# Designing a minibinder against PqqD

A tyrosine on one helix of bacterial coenzyme PQQ synthesis protein D (PqqD) lines a largely hydrophobic pocket. Beside it runs an exposed strand edge, and beyond that lies a helix rich in nonpolar side chains. The 67-residue starting minibinder spans all three with two helices and a tail that includes a short strand. Every structure and outcome here is computed, and none rests on a binding measurement.

Target sequence: MRRKINKNDNLLELIPLKNEKFDWKINEEGLVQVIILRNSMLDRIVRVFFNTPKFMKIDLDKYGSFIWNCIDGTKNIEEIGQKFKEKFGEEVEPLYERLVTYINILRNNKFIKLVKESDIND

Starting binder: DELSVEEAQNIVILVFLLAYLKIKKVLKKAAKGNKKKKKKVEKLLKPIEKTFQRILNKLYSQKIQFD

Modelled complex:
């Protein structure tokens, strides 16, 4: 049975890269927090009336933090999945369906981009 | 394409800001020229501003979970 999961095979060959626009840090528990600077025109208008933070913070869980730490420009999504399964075993199954969903969440938030191996040195 | 966390939050913030500015404008207009009503409007606005402040601050800390 290769239908929907195998239709993502081209996606699995893509290499995620962190978007350098966004800072991130690791807390005491080893979990990743992605940092978003809030300085748009809307943010500036809101600050006229309210006392809002300069930075928005996005906390990742232990699984997401592990995946984030694997994203270093050297591994495609399939290879990240192999390391993810090696670390967590059966608790992350069905592995690639859930991994692809998570990668798409990160991409939709623009925290990462996906590139072909041939495009790495662009 | 689904909305990013930032895009969804911007929509919520914009809605809250516009609602607040509309409420403030309507209440202040209704109290124009009446000292007692102006005082009452100021008392009504303070808890509204406090509530908006608390909601806005919570929007700046979000989570993404691996499902």
């Amino acid at each position: 049975m290769r239908r929907k999961i195998n239709k993502n095979d081209n996606l699995l060959e893509l290499i995620p890269l962190k978007n350098e626009k966004f800072d991130w840090k690791i807390n005491e528990e080893g979990l990743v927090q992605v940092i978003i600077l809030r300085n748009s025109m809307l943010d500036r208008i809101v600050r006229v009336f309210f006392n809002t933070p300069k930075f928005m913070k996005i906390d990742l869980d232990k699984y997401g933090s592990f995946i984030w730490n694997c994203i270093d420009g050297t591994k495609n999504i399939e290879e990240i999945g192999q390391k993810f399964k090696e670390k967590f075993g059966e608790e992350v199954e069905p592995l690639y369906e859930r991994l692809v969903t998570y990668i798409n969440i990160l991409r939709n938030n623009k925290f990462i981009k996906l590139v072909k191996e041939s495009d790495i040195n662009d | 394409d689904e909305l990013s966390v930032e895009e969804a939050q911007n929509i919520v913030i914009l809605v809250f800001l516009l609602a607040y500015l509309k409420i403030k404008k309507v209440l202040k207009k209704a109290a124009k020229g009446n000292k007692k009503k102006k005082k009452k409007v100021e008392k009504l606005l303070k808890p509204i501003e406090k509530t908006f402040q608390r909601i806005l601050n919570k929007l700046y800390s979000q989570k993404i979970q691996f499902d």

Mutations are always in the binder, and each step is compared with the running best, initially the starting design.

## Step 1: L14F and S61E

With L14F in the first helix and S61E in the strand, predicted affinity stays about level. Phenylalanine rests against target L42 as leucine did, finding no new partner. Glutamate, like serine, only grazes target K57. Neither mutation is kept.

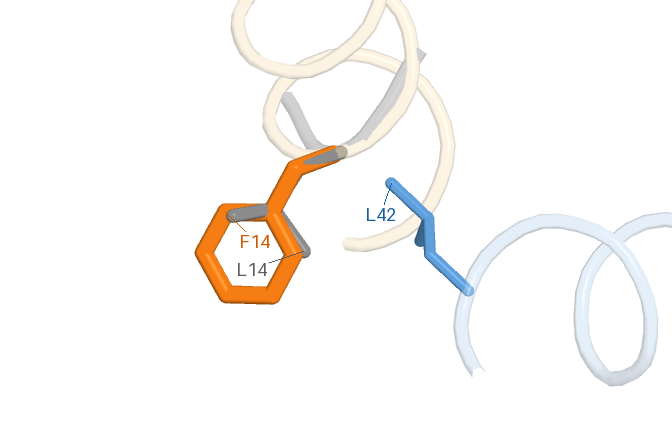
L14F beside target L42, with the old side chain gray, the new one orange and target residues blue. Only one of the repeated predictions is pictured each time, with dashes for its possible hydrogen bonds; the description keeps to bonds found in a majority of the models.

## Step 2: L14I and F66W

Pairing L14I with F66W in the tail is expected to make little difference. Isoleucine still meets target L42. Binder F66 sits among target Y63, I67, F84, R98 and Y102; tryptophan keeps these and reaches V92 and L99. The pocket seems to accept a larger ring, though binder D67 loses its backbone hydrogen bond to target R98. The starting design stays.

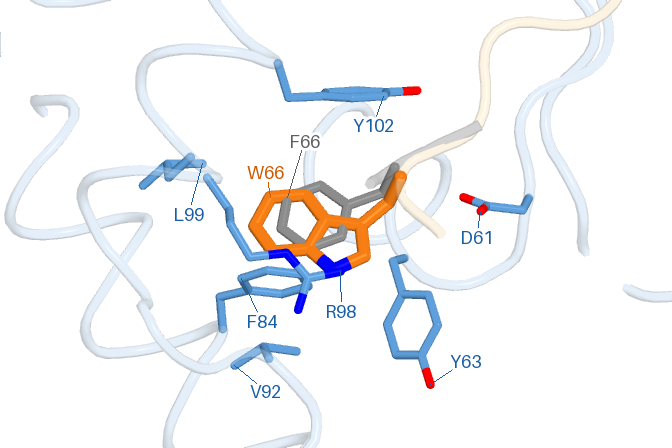
F66W among target D61, Y63, F84, V92, R98, L99 and Y102.

## Step 3: N10F and I64L

The design with N10F in the first helix and I64L in the strand is predicted to bind worse, and is dropped. Phenylalanine touches target L42 but cannot make asparagine's hydrogen bond to R38. Leucine keeps target Y102 and I105 while trading I58 for L60. Either the lost bond or the altered fit could be responsible.

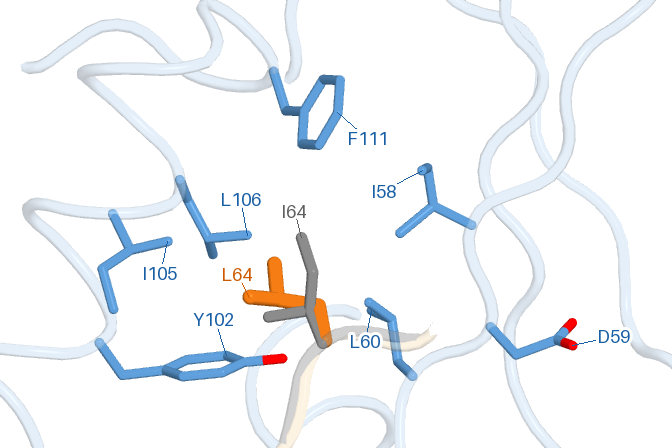
I64L with target I58, D59, L60, Y102, I105, L106 and F111.

## Step 4: N10E and I64V

Predicted affinity falls with N10E and I64V. Despite its complementary charge, glutamate only brushes target R38, and the hydrogen bond disappears. The shorter valine stays paired with the target strand but no longer reaches Y102 or I105. Both losses are plausible causes, and the pair is discarded.

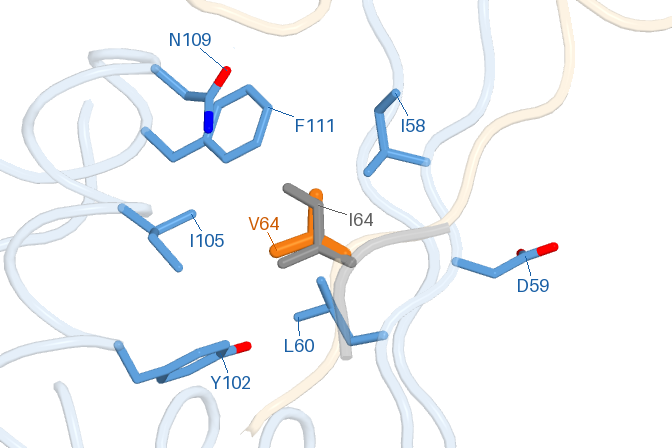
I64V with target I58, D59, L60, Y102, I105, N109 and F111.

## Step 5: I64R and F66P

Together, I64R and F66P are expected to hurt. Arginine gives up isoleucine's nonpolar contacts, proline leaves the pocket, and the strand pairing shifts, with binder Y60 and Q62 losing their backbone bonds to target K57. A charge probably suits this greasy surface poorly, and proline offers neither an aromatic ring nor a backbone NH. Neither is retained.

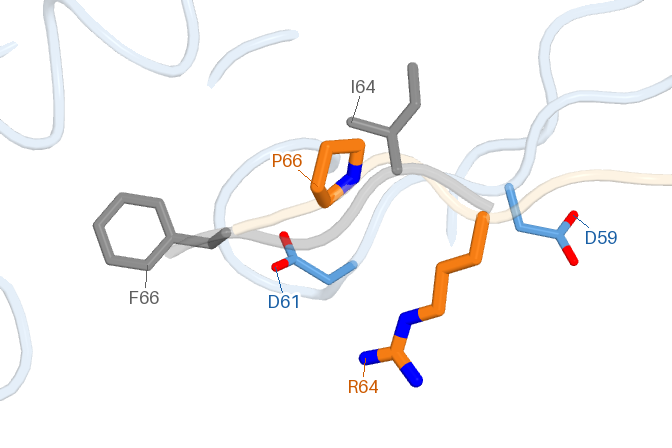
F66P and I64R near target D59 and D61, with the old binder laid onto the new pose.

## Step 6: E6K and F66D

Combining E6K in the first helix with F66D lowers predicted affinity. Lysine gains a hydrogen bond to the backbone of target L37. Aspartate forms a salt bridge with target R98, but lies near the like-charged D61 and abandons Y63, I67 and F84. The new polar bonds apparently cannot replace a buried ring, and the running best is unchanged.

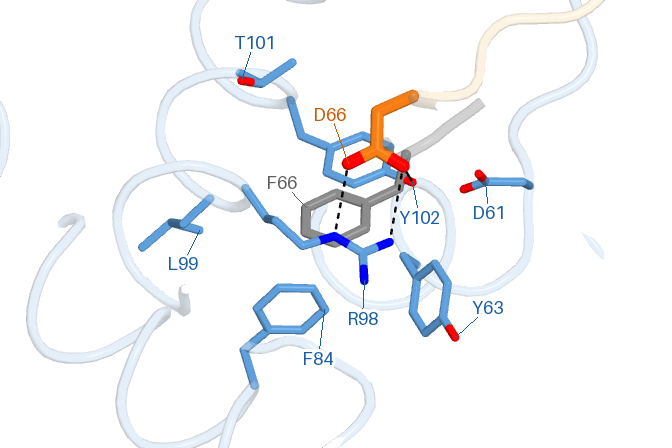
F66D among target D61, Y63, F84, R98, L99, T101 and Y102.

## Step 7: E6A and F52I

With E6A and, in the second helix, F52I, the binder is predicted to bind better. Alanine makes only glancing contact with target R38, much as glutamate did, and isoleucine takes over phenylalanine's contact with target F50. Binder Q53 even loses its hydrogen bond to target N51, so the contacts do not explain the gain. Both mutations enter the running best.

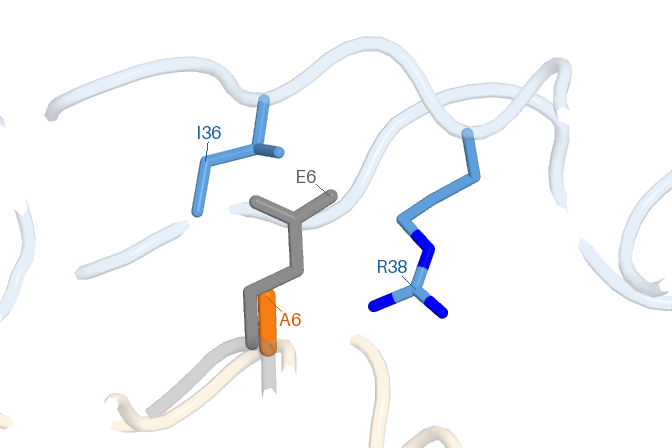
E6A near target I36 and R38.

## Step 8: V5P and Y20F

Predicted affinity drops sharply with V5P and Y20F, both in the first helix. Valine lay against target M56 and made a backbone hydrogen bond to N109; proline loses both and touches N108 instead. Residue 20 leaves target F49 and F50, and binder Q9 and I13 also lose contacts. Proline, lacking a backbone NH, may displace the helix from its start. The pair is set aside.

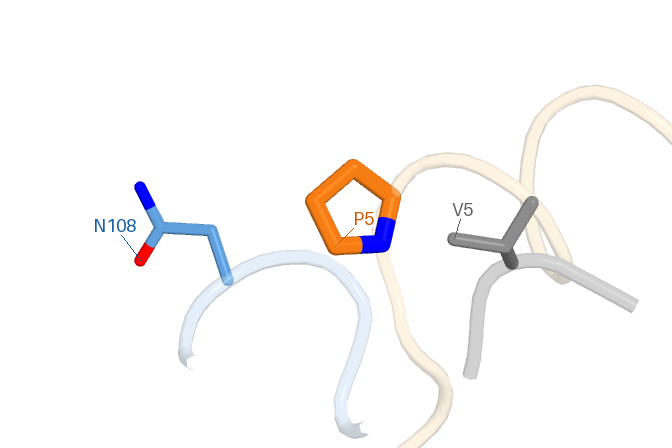
V5P near target N108, with the old binder laid onto the new pose.

## Step 9: I52V and Y60I

I52V and Y60I, both in the second helix, are expected to hurt and are not kept. Valine still touches target F50. Tyrosine spanned target R38, T52, P53 and M56, whereas isoleucine retains only P53 and the backbone pairing with K57. Losing that broad ring looks the likelier cause, though it is not tested alone.

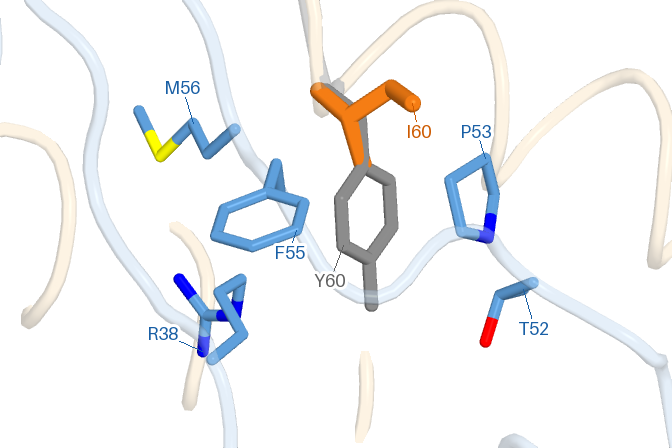
Y60I with target R38, T52, P53, F55 and M56.

## Step 10: I52F and F66Y

The binder carrying I52F and F66Y is predicted to bind worse. Residue 52 reverts to phenylalanine, still against target F50. Tyrosine keeps the pocket contacts and adds a hydrogen bond to the backbone of target V92, while binder L17 loses target V46. The reversion may undo the earlier gain, or the hydroxyl may be costly to bury. The running best stands.

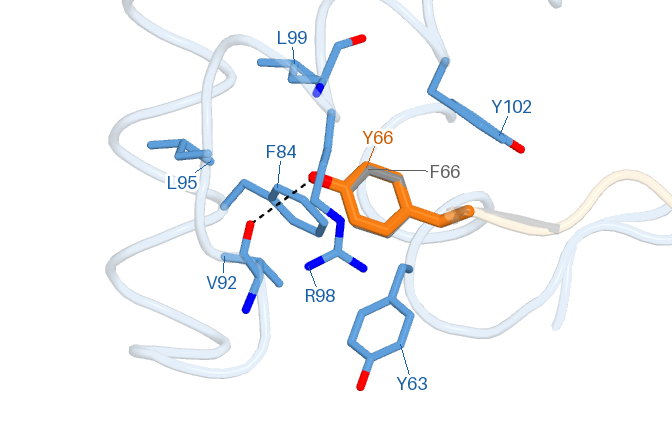
F66Y among target Y63, F84, V92, L95, R98, L99 and Y102.

## Step 11: Y60G and F66A

Y60G with F66A brings a large fall in predicted affinity. Glycine preserves only the backbone pairing with target K57. Alanine touches target T101 and Y102 but leaves most of the pocket empty. Removing both rings probably costs too much buried surface, and neither mutation is carried forward.

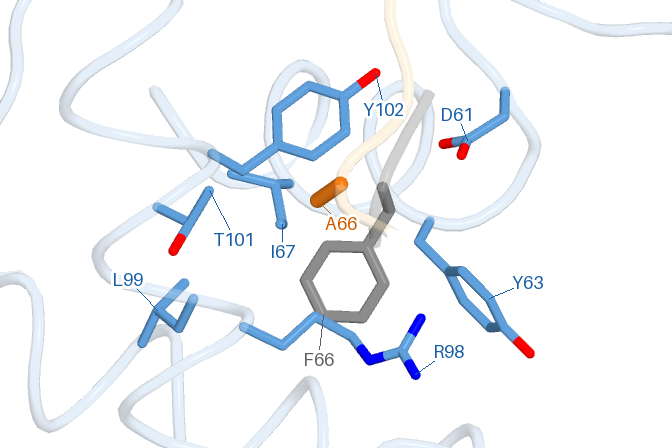
F66A with target D61, Y63, I67, R98, L99, T101 and Y102.

## Step 12: L44I and E49Q

Predicted affinity rises with L44I and E49Q in the second helix. Residue 44 has no lasting target contact in either form. Glutamate hardly reached target F50, but glutamine lies against it and hydrogen-bonds to the backbone of target F49. A neutral amide can donate to a carbonyl and is easier to bury than a carboxylate, which may explain the gain, although L44I could contribute indirectly. This becomes the running best.

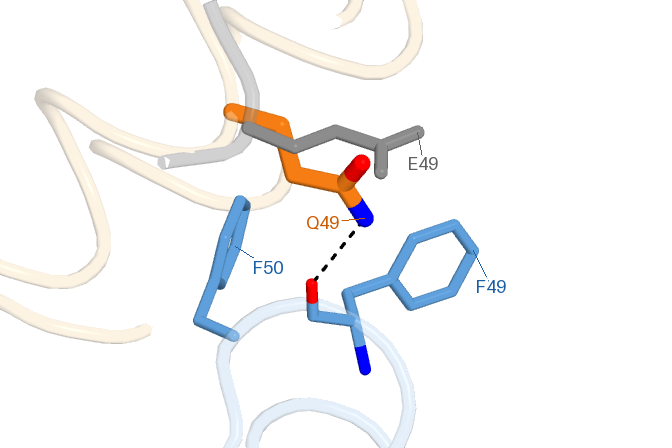
E49Q beside target F49 and F50.

## Step 13: Q9L and I13Q

Q9L and I13Q, in the first helix, leave predicted affinity much the same. Leucine meets target R38 and M56, as glutamine did. At position 13, glutamine keeps target V46 and hydrogen-bonds to D43 but loses L42, perhaps an even trade. Neither is adopted.

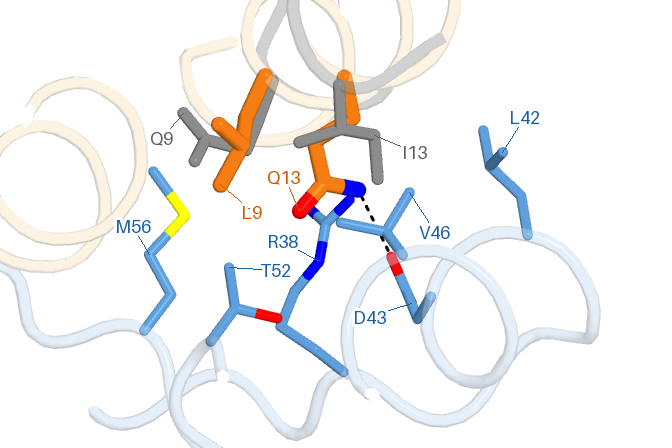
I13Q and Q9L with target R38, L42, D43, V46, T52 and M56.

## Step 14: I13Q and D67Q

No clear change in binding is predicted for I13Q with D67Q at the binder's C-terminus. Q13 makes the same exchange as before. Residue 67 bonds to target R98 through its backbone, which probably explains why its side-chain charge seems dispensable. The running best remains.

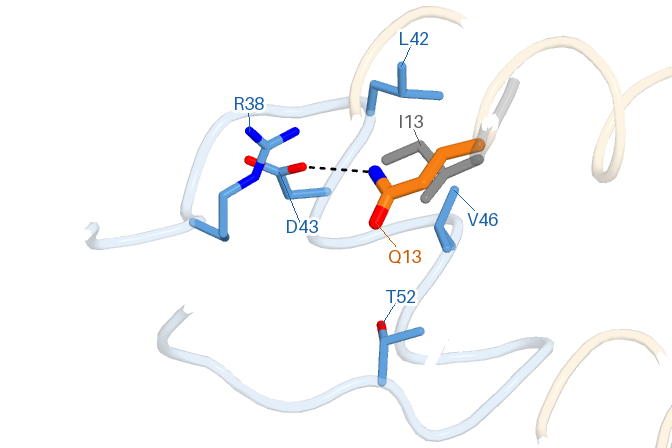
I13Q with target R38, L42, D43, V46 and T52.

## Step 15: I13Q and S61Q

I13Q plus S61Q is expected neither to help nor to hurt. Q13 again bonds to target D43, and Q61 gains a hydrogen bond to target D59, while binder V5 loses its packing against target N109. Such surface bonds compete with water and may yield little. The pair is not kept.

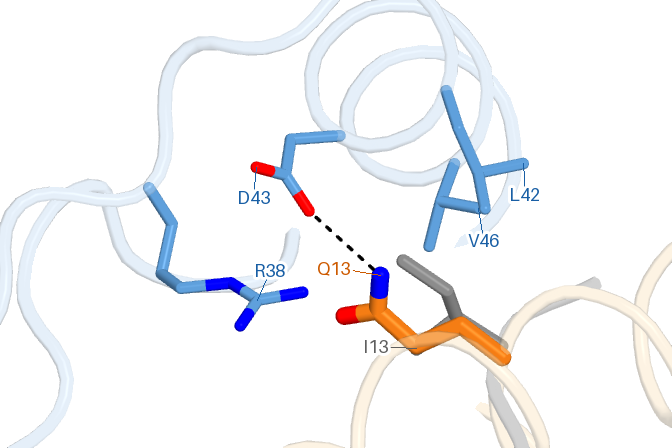
I13Q with target R38, L42, D43 and V46.

## Step 16: Q9L and S61Q

Predicted affinity holds steady with Q9L and S61Q. Leucine preserves the contacts with target R38 and M56, and Q61 again bonds to target D59. Both positions appear tolerant of these swaps, and the running best stays.

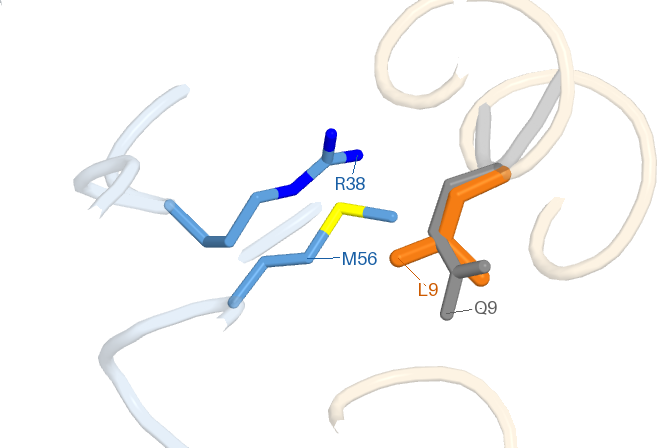
Q9L beside target R38 and M56.

## Step 17: I13Q and Y20F

With I13Q and Y20F, the design is predicted to bind about as well, and it is not adopted. Q13 again trades target L42 for a bond to D43. Binder F20 keeps tyrosine's contacts with target F49 and F50, so the hydroxyl seems unnecessary. This points to V5P as the likelier source of the loss in step 8.

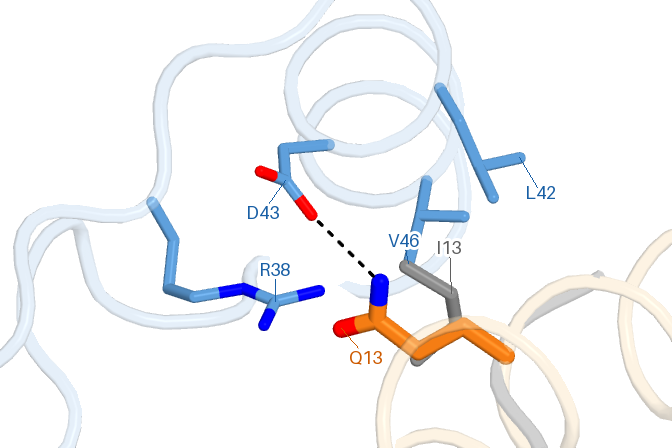
I13Q shown against target R38, L42, D43 and V46.

## The resulting design

The overall best comes from step 12 and carries E6A, L44I, E49Q and F52I. It is predicted to bind far better than the start, with a confidently modelled interface.

Final binder: DELSVAEAQNIVILVFLLAYLKIKKVLKKAAKGNKKKKKKVEKILKPIQKTIQRILNKLYSQKIQFD

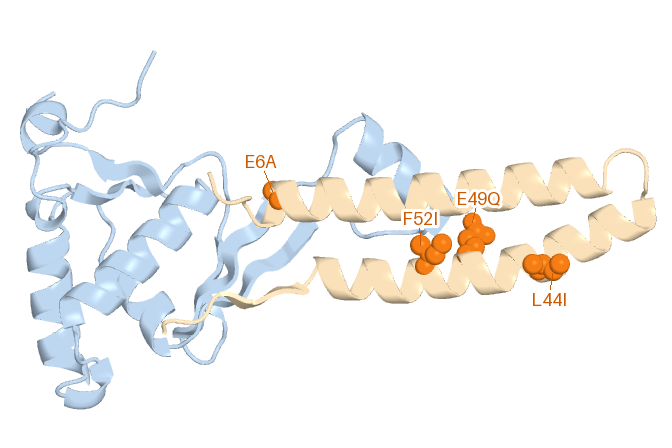
The final complex, with the target pale blue, the binder pale orange and side chains that differ from the start as orange spheres.

## What PqqD wants from a binder

Because mutations come in pairs, individual preferences are inferences. The predictions favor phenylalanine or tryptophan at binder position 66, in the pocket beside target Y102, and isoleucine at 64, against target I58, Y102 and I105. They also favor tyrosine at 60 and intact backbone pairing with target K57 and D59.

Along the target's L42 to F50 surface, the best model uses nonpolar binder residues at 14, 17, 21 and 56, an aromatic ring at 20, isoleucine at 52 and glutamine at 49. Binder V5 meets target N109, N10 bonds to target R38, and alanine sits at 6. Positions 9, 13, 61 and 67 appear more forgiving.

The predictions argue against proline at 5 or 66, charge at 64 or 66, and smaller side chains at 60 or 66. An added hydrogen bond or salt bridge is not by itself expected to help, especially if it displaces nonpolar contact.